User: The target is Mu-like prophage protein gp16 from Rhodobacterales.

Target sequence: MTISTNQLKLLWTAKTKVRLKDDDFRVALIHLTGCTSTKELDTDGFDVMMGLMEWMGFNPVSAHGPNYGDRPGMASFRQIEFIRTLWHEYTGGKAGEDELNKWLLSKWKLSSLRFLRADKAGKVITALKVMKSRAA

Starting nanobody, numbered sequentially: QVQLVESGGGLVQPGGSLRLSCAASGFTFSSAQMNWYRQVPGQGLEWVTSIYSNGNIYYADSVKGRFTVSRDNPKSTVSLQMNSLKPEDTGVYYCMALVRERRSKTHWGQGTQVTVSS

Predicted structure:
């Protein structure tokens, strides 16, 4: 029993939002579900693929993957990890991702790190370094 | 509660070798499909290899002949022997378990950094 049109649309929306390349998506589809096309998916295979999307950061409220994947024009894995490290050091571990997102929205008009473009990543890192050094 | 802990990453020169290990707990390891993925700078998330509960093994074309995956069901451990390493193998390597019980679920480790550089 194949998944509905609405489930297909949700999966494609998630894939687009996490910026997973078509080839990588197809490889994951084959090896995690045994399907060569999303039209072949049953509910179990759909849940597996949505689990991957959620790990990569599809859930905008609570769950973000450790690095959001490496995406053209966006902040790299290394930059994302470094920003989180600086935030942890600046806040002494007392503020988490929710507080970081509030700061990003306030100062950079970004809802989360997954939307940080490469050309701004260096500026955010520099700002956090200055903030951390002055808080010491 | 499921835990996957990767280890064995590090800095190595081109042509070198590393052995990654993933220690698993909180699920029936022998019935899970175990997978290695990597997050490669500039390339995004890439599948590396899968080892199924029945022992079947599949590799990405880019690693065939250089990488060997294995599992030790009694120790709940999956390993990835990486030989003839290249700079393009640089990335964060993730262990992932696909557990097929009543509903299939994926579980991911924290990742271990592999850097191949002169």
């Amino acid at each position: 029993m194949t998944i509905s049109t609405n489930q297909l649309k949700l999966l494609w929306t998630a894939k687009t939002k996490v910026r997973l390349k078509d080839d990588d998506f197809r490889v994951a589809l084959i090896h995690l579900t045994g399907c060569t096309s999303t039209k072949e998916l049953d509910t179990d295979g759909f849940d597996v693929m949505m689990g991957l999307m959620e790990w990569m950061g599809f859930n905008p409220v609570s769950a973000h993957g450790p690095n959001y994947g490496d995406r053209p024009g966006m902040a790299s894995f290394r930059q994302i990890e470094f920003i989180r490290t600086l935030w942890h050091e600046y806040t002494g571990g007392k503020a988490g991702e929710d507080e970081l997102n509030k700061w990003l929205l306030s100062k950079w008009k970004l809802s989360s790190l997954r939307f940080l473009r490469a050309d701004k990543a260096g500026k955010v890192i520099t700002a956090l370094k200055v903030m951390k050094s002055r808080a010491a | 509660q499921v835990q996957l802990v990767e280890s064995g990453g590090g800095l190595v020169q081109p042509g070198g070798s590393l052995r990654l290990s993933c220690a698993a707990s909180g699920f029936t390891f022998s019935s899970a499909q175990m997978n290695w993925y990597r997050q490669v700078p500039g390339q995004g998330l890439e599948w590396v290899t899968s080892i199924y509960s029945n022992g079947n093994i599949y590799y990405a074309d880019s690693v065939k002949g250089r990488f060997t995956v294995s599992r030790d069901n009694p120790k709940s451990t999956v390993s990835l022997q990486m030989n003839s390493l290249k700079p393009e193998d640089t990335g964060v390597y993730y262990c992932m378990a696909l557990v097929r019980e009543r509903r299939s679920k994926t579980h991911w480790g924290q990742g271990t950094q592999v850097t191949v550089s002169s």

Expert: Nothing here is measured in a lab: every structure and every effect on binding is a computer prediction.

User: Binder Ser104, in CDR3, hydrogen-bonds to target Asp44 through its side chain and backbone. Is Ser104Leu worth synthesizing for tighter binding?

Expert: No, it is predicted to bind worse, so the starting design stays. The mutant has no reliable pose. Leucine lacks serine's hydroxyl, and in this setting it may gain nothing in return.

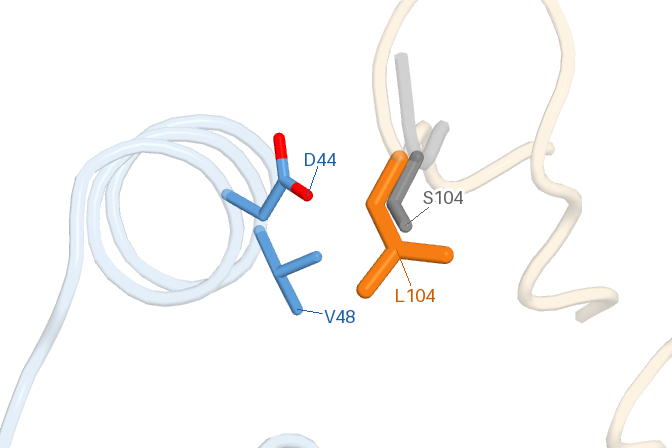
Ser104Leu near Asp44 and Val48, with the old side chain gray, the new one orange and target residues blue. These views use one predicted model apiece and draw its polar contacts as dashes; the text counts only contacts that most of the models share.

User: Binder Tyr52, in CDR2, hydrogen-bonds to the backbone of target His31. Good or bad for binding: Tyr52Trp?

Expert: Bad, by prediction, and it is dropped. The model cannot place this mutant confidently. The larger indole may fit poorly against that backbone.

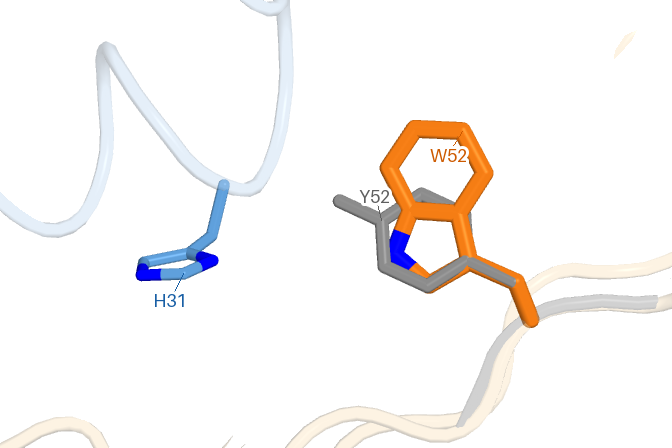
Tyr52Trp laid onto the earlier pose, beside target His31.

User: With Tyr52Lys replacing that same hydrogen-bonding residue, does the binder attach better?

Expert: No, about as before in the prediction, so tyrosine stays. Lysine only grazes target His31, which suggests that this design can spare the hydrogen bond if the replacement is long and flexible.

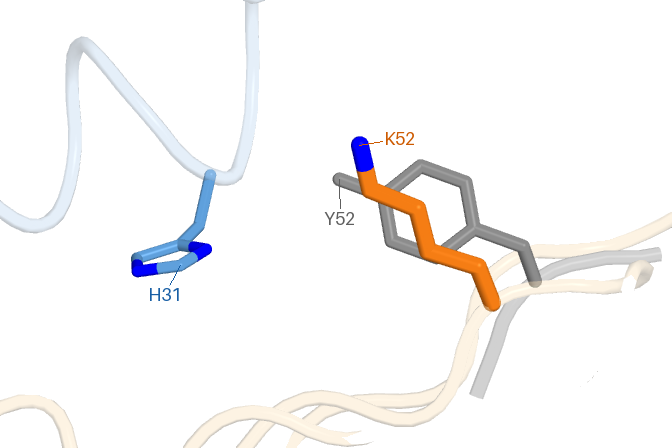
Tyr52Lys beside target His31.

User: Binder Ser50, in CDR2, brushes target His31, while Leu98, in CDR3, packs against target Leu32 and Val48. Is Ser50Asn with Leu98Ile worth making?

Expert: Yes, the predicted gain is large, and this becomes the best design so far. Both new residues keep their predecessors' contacts, but the pose shifts: binder Tyr37 now meets target Leu32, and binder Thr106 meets Val48. Fuller coverage of this hydrophobic patch may explain the gain, though neither substitution can be credited alone.

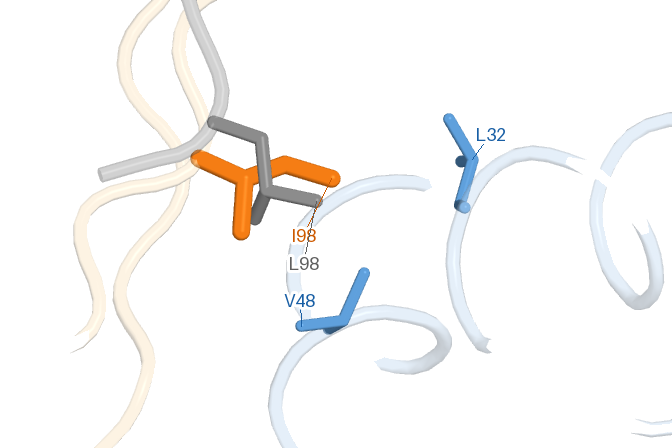
Leu98Ile against target Leu32 and Val48.

User: In that design, binder Ser104 both hydrogen-bonds to and packs against target Asp44. Good or bad: Ser104Asp?

Expert: Neither, as modelled, and it is not kept. The pose shifts, leaving Asp104 in faint contact with target Pro66, Asn67, Glu81 and Arg84. Binder Lys105 forms a salt bridge with Asp44 and packs against it and Val48. Like charges may push Asp104 away, with the lysine making up the loss.

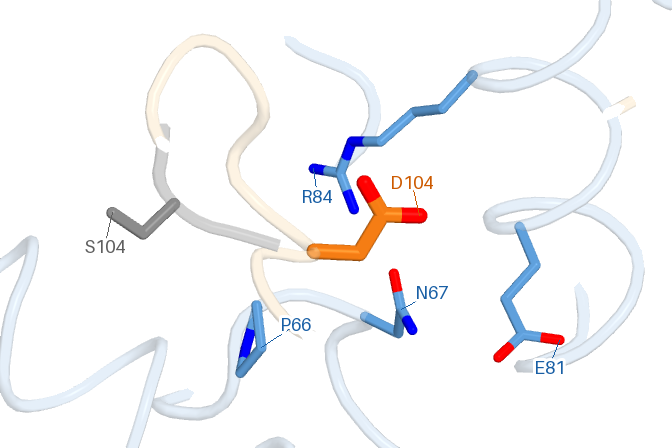
Ser104Asp with the old binder laid onto the new pose, near target Pro66, Asn67, Glu81 and Arg84.

User: Binder Asn35, in CDR1, lightly touches target Leu32, and Tyr52 bonds to the His31 backbone. Does Asn35Tyr with Tyr52Arg attach better?

Expert: No, it is predicted to attach far less well and is discarded. No dependable pose emerges. A ring at 35 may crowd Leu32, but the arginine could also be responsible.

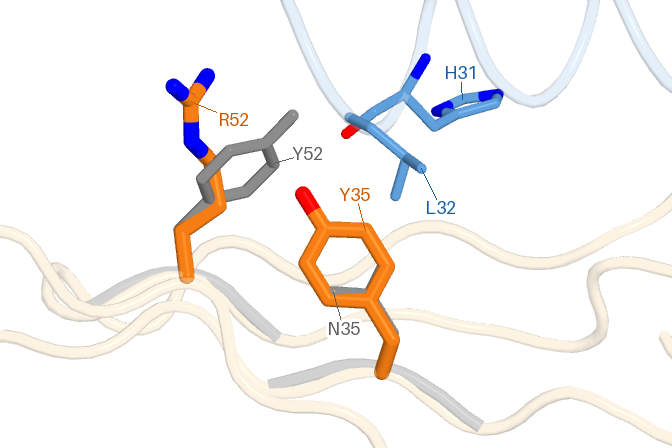
Tyr52Arg and Asn35Tyr laid onto the earlier pose, near target His31 and Leu32.

User: Binder Ser104 still hydrogen-bonds to target Asp44. Is Ser104Leu worth synthesizing on the design carrying Asn50 and Ile98?

Expert: Yes, likely worth it: predicted binding improves, making this the best design so far. Leucine gives up the hydrogen bonds but packs against target Asp44 and Val48. The same substitution hurt the starting design, so the shifted pose may be what lets it reach the hydrophobic patch productively.

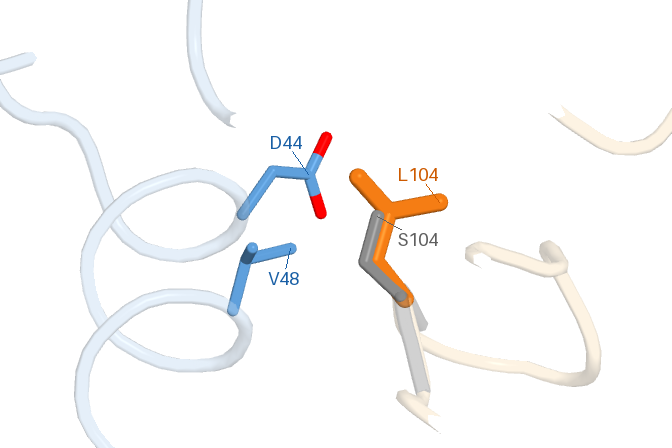
Ser104Leu against target Asp44 and Val48.

User: Binder Arg103, in CDR3, forms a salt bridge with target Asp47, and Leu104 rests on Asp44 and Val48. Good or bad: Arg103Asn with Leu104Val?

Expert: Bad, in the prediction, so neither is kept. The pose shifts, Asn103 makes no stable contact, and the shorter Val104 reaches Asp44 but not Val48. Either the lost charge pair or the reduced packing could account for it.

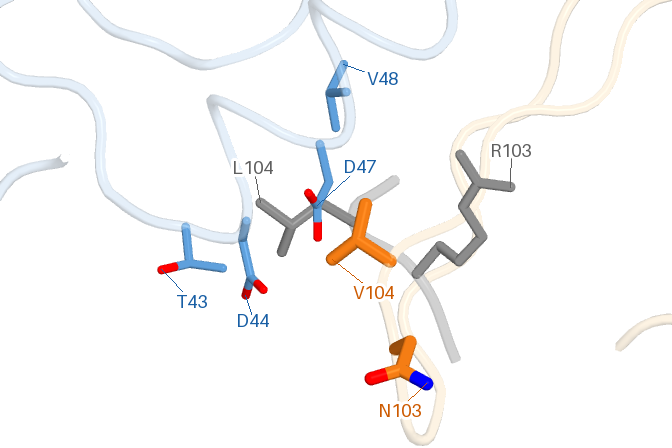
Leu104Val and Arg103Asn near target Thr43, Asp44, Asp47 and Val48.

User: Binder Asn50 now hydrogen-bonds to the backbone of target His31, and Leu104 covers Asp44 and Val48. Does Asn50Ser with Leu104Gly attach better?

Expert: No, predicted attachment is much weaker, and the pair is dropped. The pose is uncertain. Serine may be too short for the hydrogen bond, while glycine removes the packing and may loosen the loop.

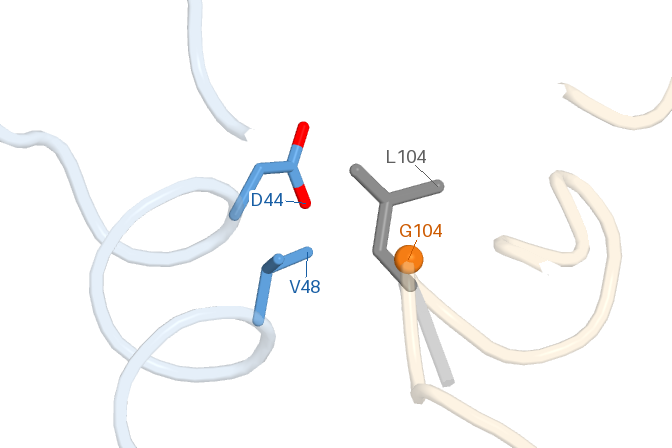
Leu104Gly laid onto the earlier pose, near target Asp44 and Val48.

User: Binder Asn35 skims target Leu32, and Arg103 pairs with Asp47. Is Asn35Phe with Arg103Ile worth making?

Expert: No, it is expected to bind far worse and is set aside. The model finds no convincing arrangement. Isoleucine cannot form the salt bridge, and phenylalanine may be too bulky at 35; their effects cannot be separated.

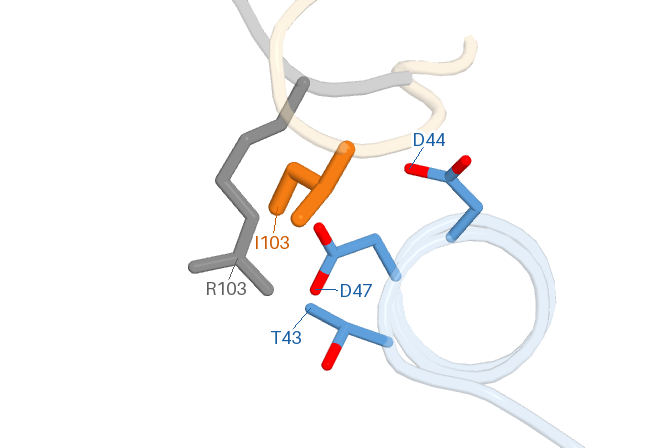
Arg103Ile laid onto the earlier pose, near target Thr43, Asp44 and Asp47.

User: In CDR3, binder Arg100 forms a salt bridge with target Asp44, as Arg103 does with Asp47. Good or bad: Arg100Gly with Arg103Gln?

Expert: Very bad, as computed, so both arginines stay. The mutant has no trustworthy pose, plausibly because it loses both positive charges that pair with these aspartates.

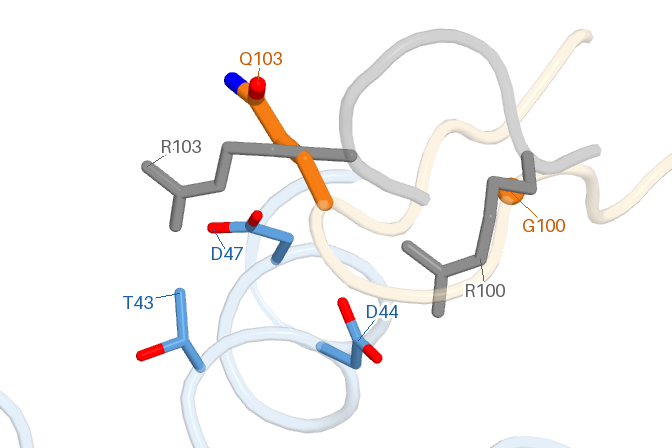
Arg103Gln and Arg100Gly laid onto the earlier pose, near target Thr43, Asp44 and Asp47.

User: Binder Ile98 sits against target Leu32 and Val48, and Arg100 pairs with Asp44. Does Ile98Val with Arg100Val attach better?

Expert: No, the prediction is much worse, and neither is carried forward. There is no reliable pose to inspect. Valine offers less packing surface at 98 and no charge at 100, and either could matter.

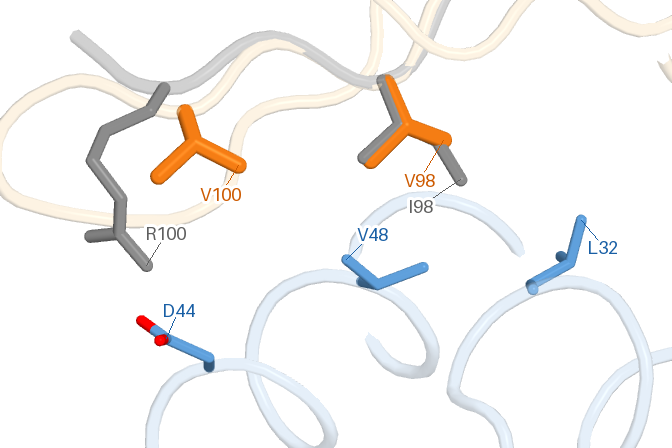
Ile98Val and Arg100Val laid onto the earlier pose, near target Leu32, Asp44 and Val48.

User: Binder Asn35 has only that light contact with target Leu32. Is Asn35Ile alone worth synthesizing?

Expert: No, it is predicted to bind worse, so asparagine stays. Isoleucine does pack against Leu32, so the contacts don't explain the loss. Asparagine's small polar side chain may help support the binder's own surface.

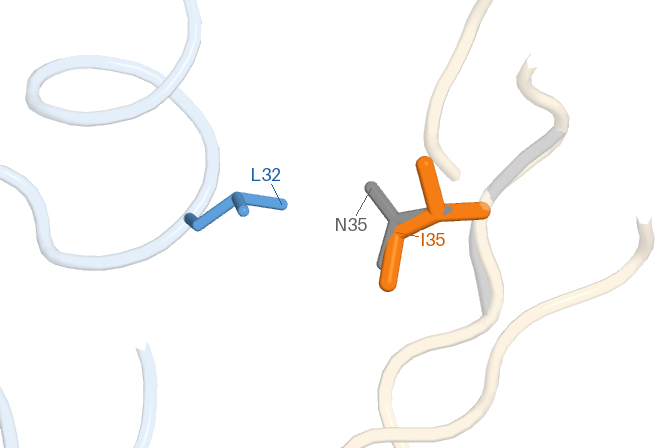
Asn35Ile with the old binder laid onto the new pose, beside target Leu32.

User: Binder Thr106, in CDR3, packs against target Val48. Good or bad: Thr106Phe?

Expert: Bad, by a wide predicted margin, and it is dropped. The model cannot settle on a pose. A rigid aromatic ring may not fit against the target helix here.

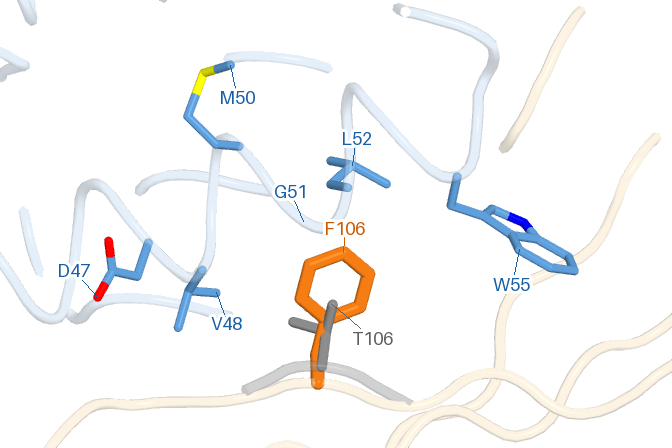
Thr106Phe laid onto the earlier pose, near target Asp47, Val48, Met50, Gly51, Leu52 and Trp55.

User: Binder Tyr52 retains its bond to the backbone of target His31. Does Tyr52Gln attach better?

Expert: No, it attaches far less well in the model, so tyrosine stays. The pose is unreliable. Glutamine can donate a hydrogen bond but may lack the reach of tyrosine or of lysine, which was tolerated in the starting design.

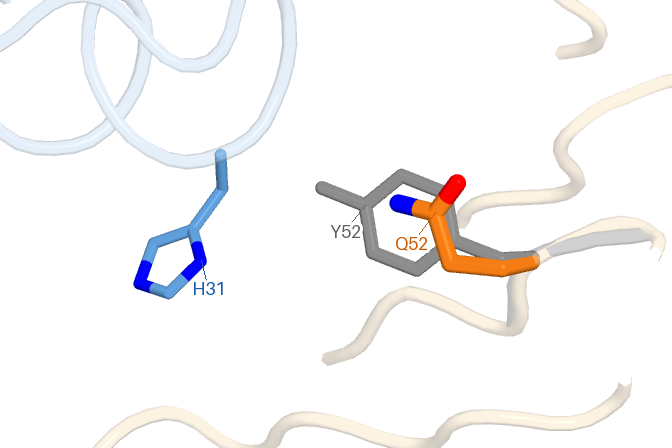
Tyr52Gln laid onto the earlier pose, beside target His31.

User: Back at binder Thr106, which rests on target Val48, is Thr106Leu worth making?

Expert: Yes, it is predicted to bind better and becomes the best design so far. Leucine keeps the Val48 contact and adds target Leu52. It probably extends the hydrophobic packing while fitting where phenylalanine's ring could not.

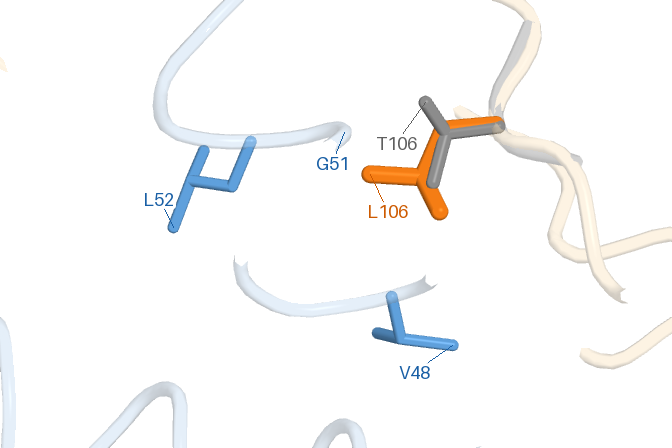
Thr106Leu with the old binder laid onto the new pose, near target Val48, Gly51 and Leu52.

User: In this design too, binder Tyr52 hydrogen-bonds to the target's His31 backbone. Good or bad: Tyr52Thr?

Expert: Very bad, by prediction, and it is not kept. The placement becomes uncertain. Threonine has a hydroxyl, but probably holds it too far from the target.

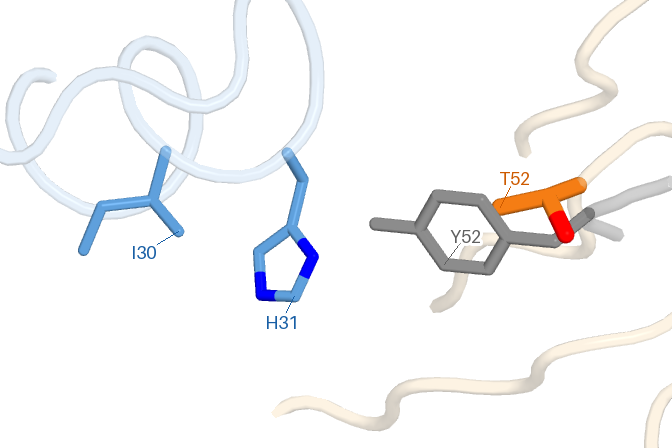
Tyr52Thr near target Ile30 and His31.

User: And with Tyr52Asp replacing that hydrogen-bonding tyrosine, does the binder attach better?

Expert: No, predicted binding falls sharply, so tyrosine stays. No dependable pose is found. Aspartate is short, and its negative charge would be a poor match for a backbone carbonyl.

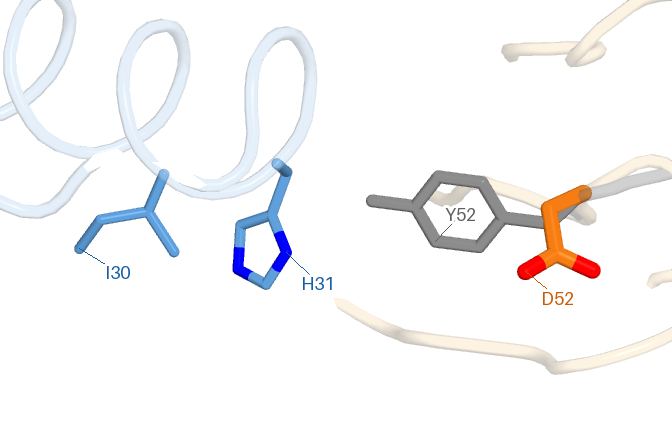
Tyr52Asp laid onto the earlier pose, near target Ile30 and His31.

User: Which design is best overall, and what does this target want from a binder?

Expert: The best carries Ser50Asn, Leu98Ile, Ser104Leu and Thr106Leu. It has a confidently modelled interface and is predicted to bind far better than the start.

Final sequence: QVQLVESGGGLVQPGGSLRLSCAASGFTFSSAQMNWYRQVPGQGLEWVTNIYSNGNIYYADSVKGRFTVSRDNPKSTVSLQMNSLKPEDTGVYYCMAIVRERRLKLHWGQGTQVTVSS

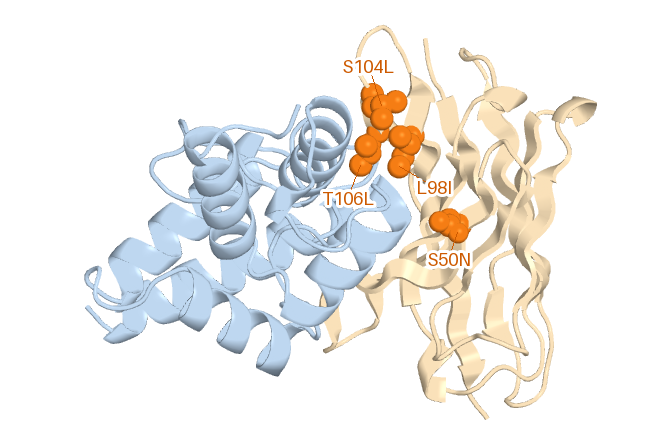
The final complex, with the target pale blue, the binder pale orange and side chains that differ from the start as orange spheres.

The predictions favor medium-sized aliphatic side chains over the target's hydrophobic patch: binder Ile98 on Leu32 and Val48, Leu104 on Asp44 and Val48, and Leu106 on Val48 and Leu52. Leu104 helps only in the design carrying Asn50 and Ile98. Binder Tyr37 and Met96 also cover Leu32, while framework Leu45, Tyr94 and Trp108 surround target Trp55, though these positions are untested.

Around target His31, the modelled interface has binder Gln33, Asn50 and Tyr52 hydrogen-bonding to the backbone, with Trp47 and Tyr58 packing alongside. The predictions also favor keeping binder Arg100 and Arg103 opposite target Asp44 and Asp47, although each is only ever replaced alongside another substitution.

They argue against phenylalanine at binder position 106, larger hydrophobic residues in place of Asn35, and tryptophan or shorter polar residues in place of Tyr52. Combinations that shrink Leu104 or remove either of those arginines are also predicted to weaken binding.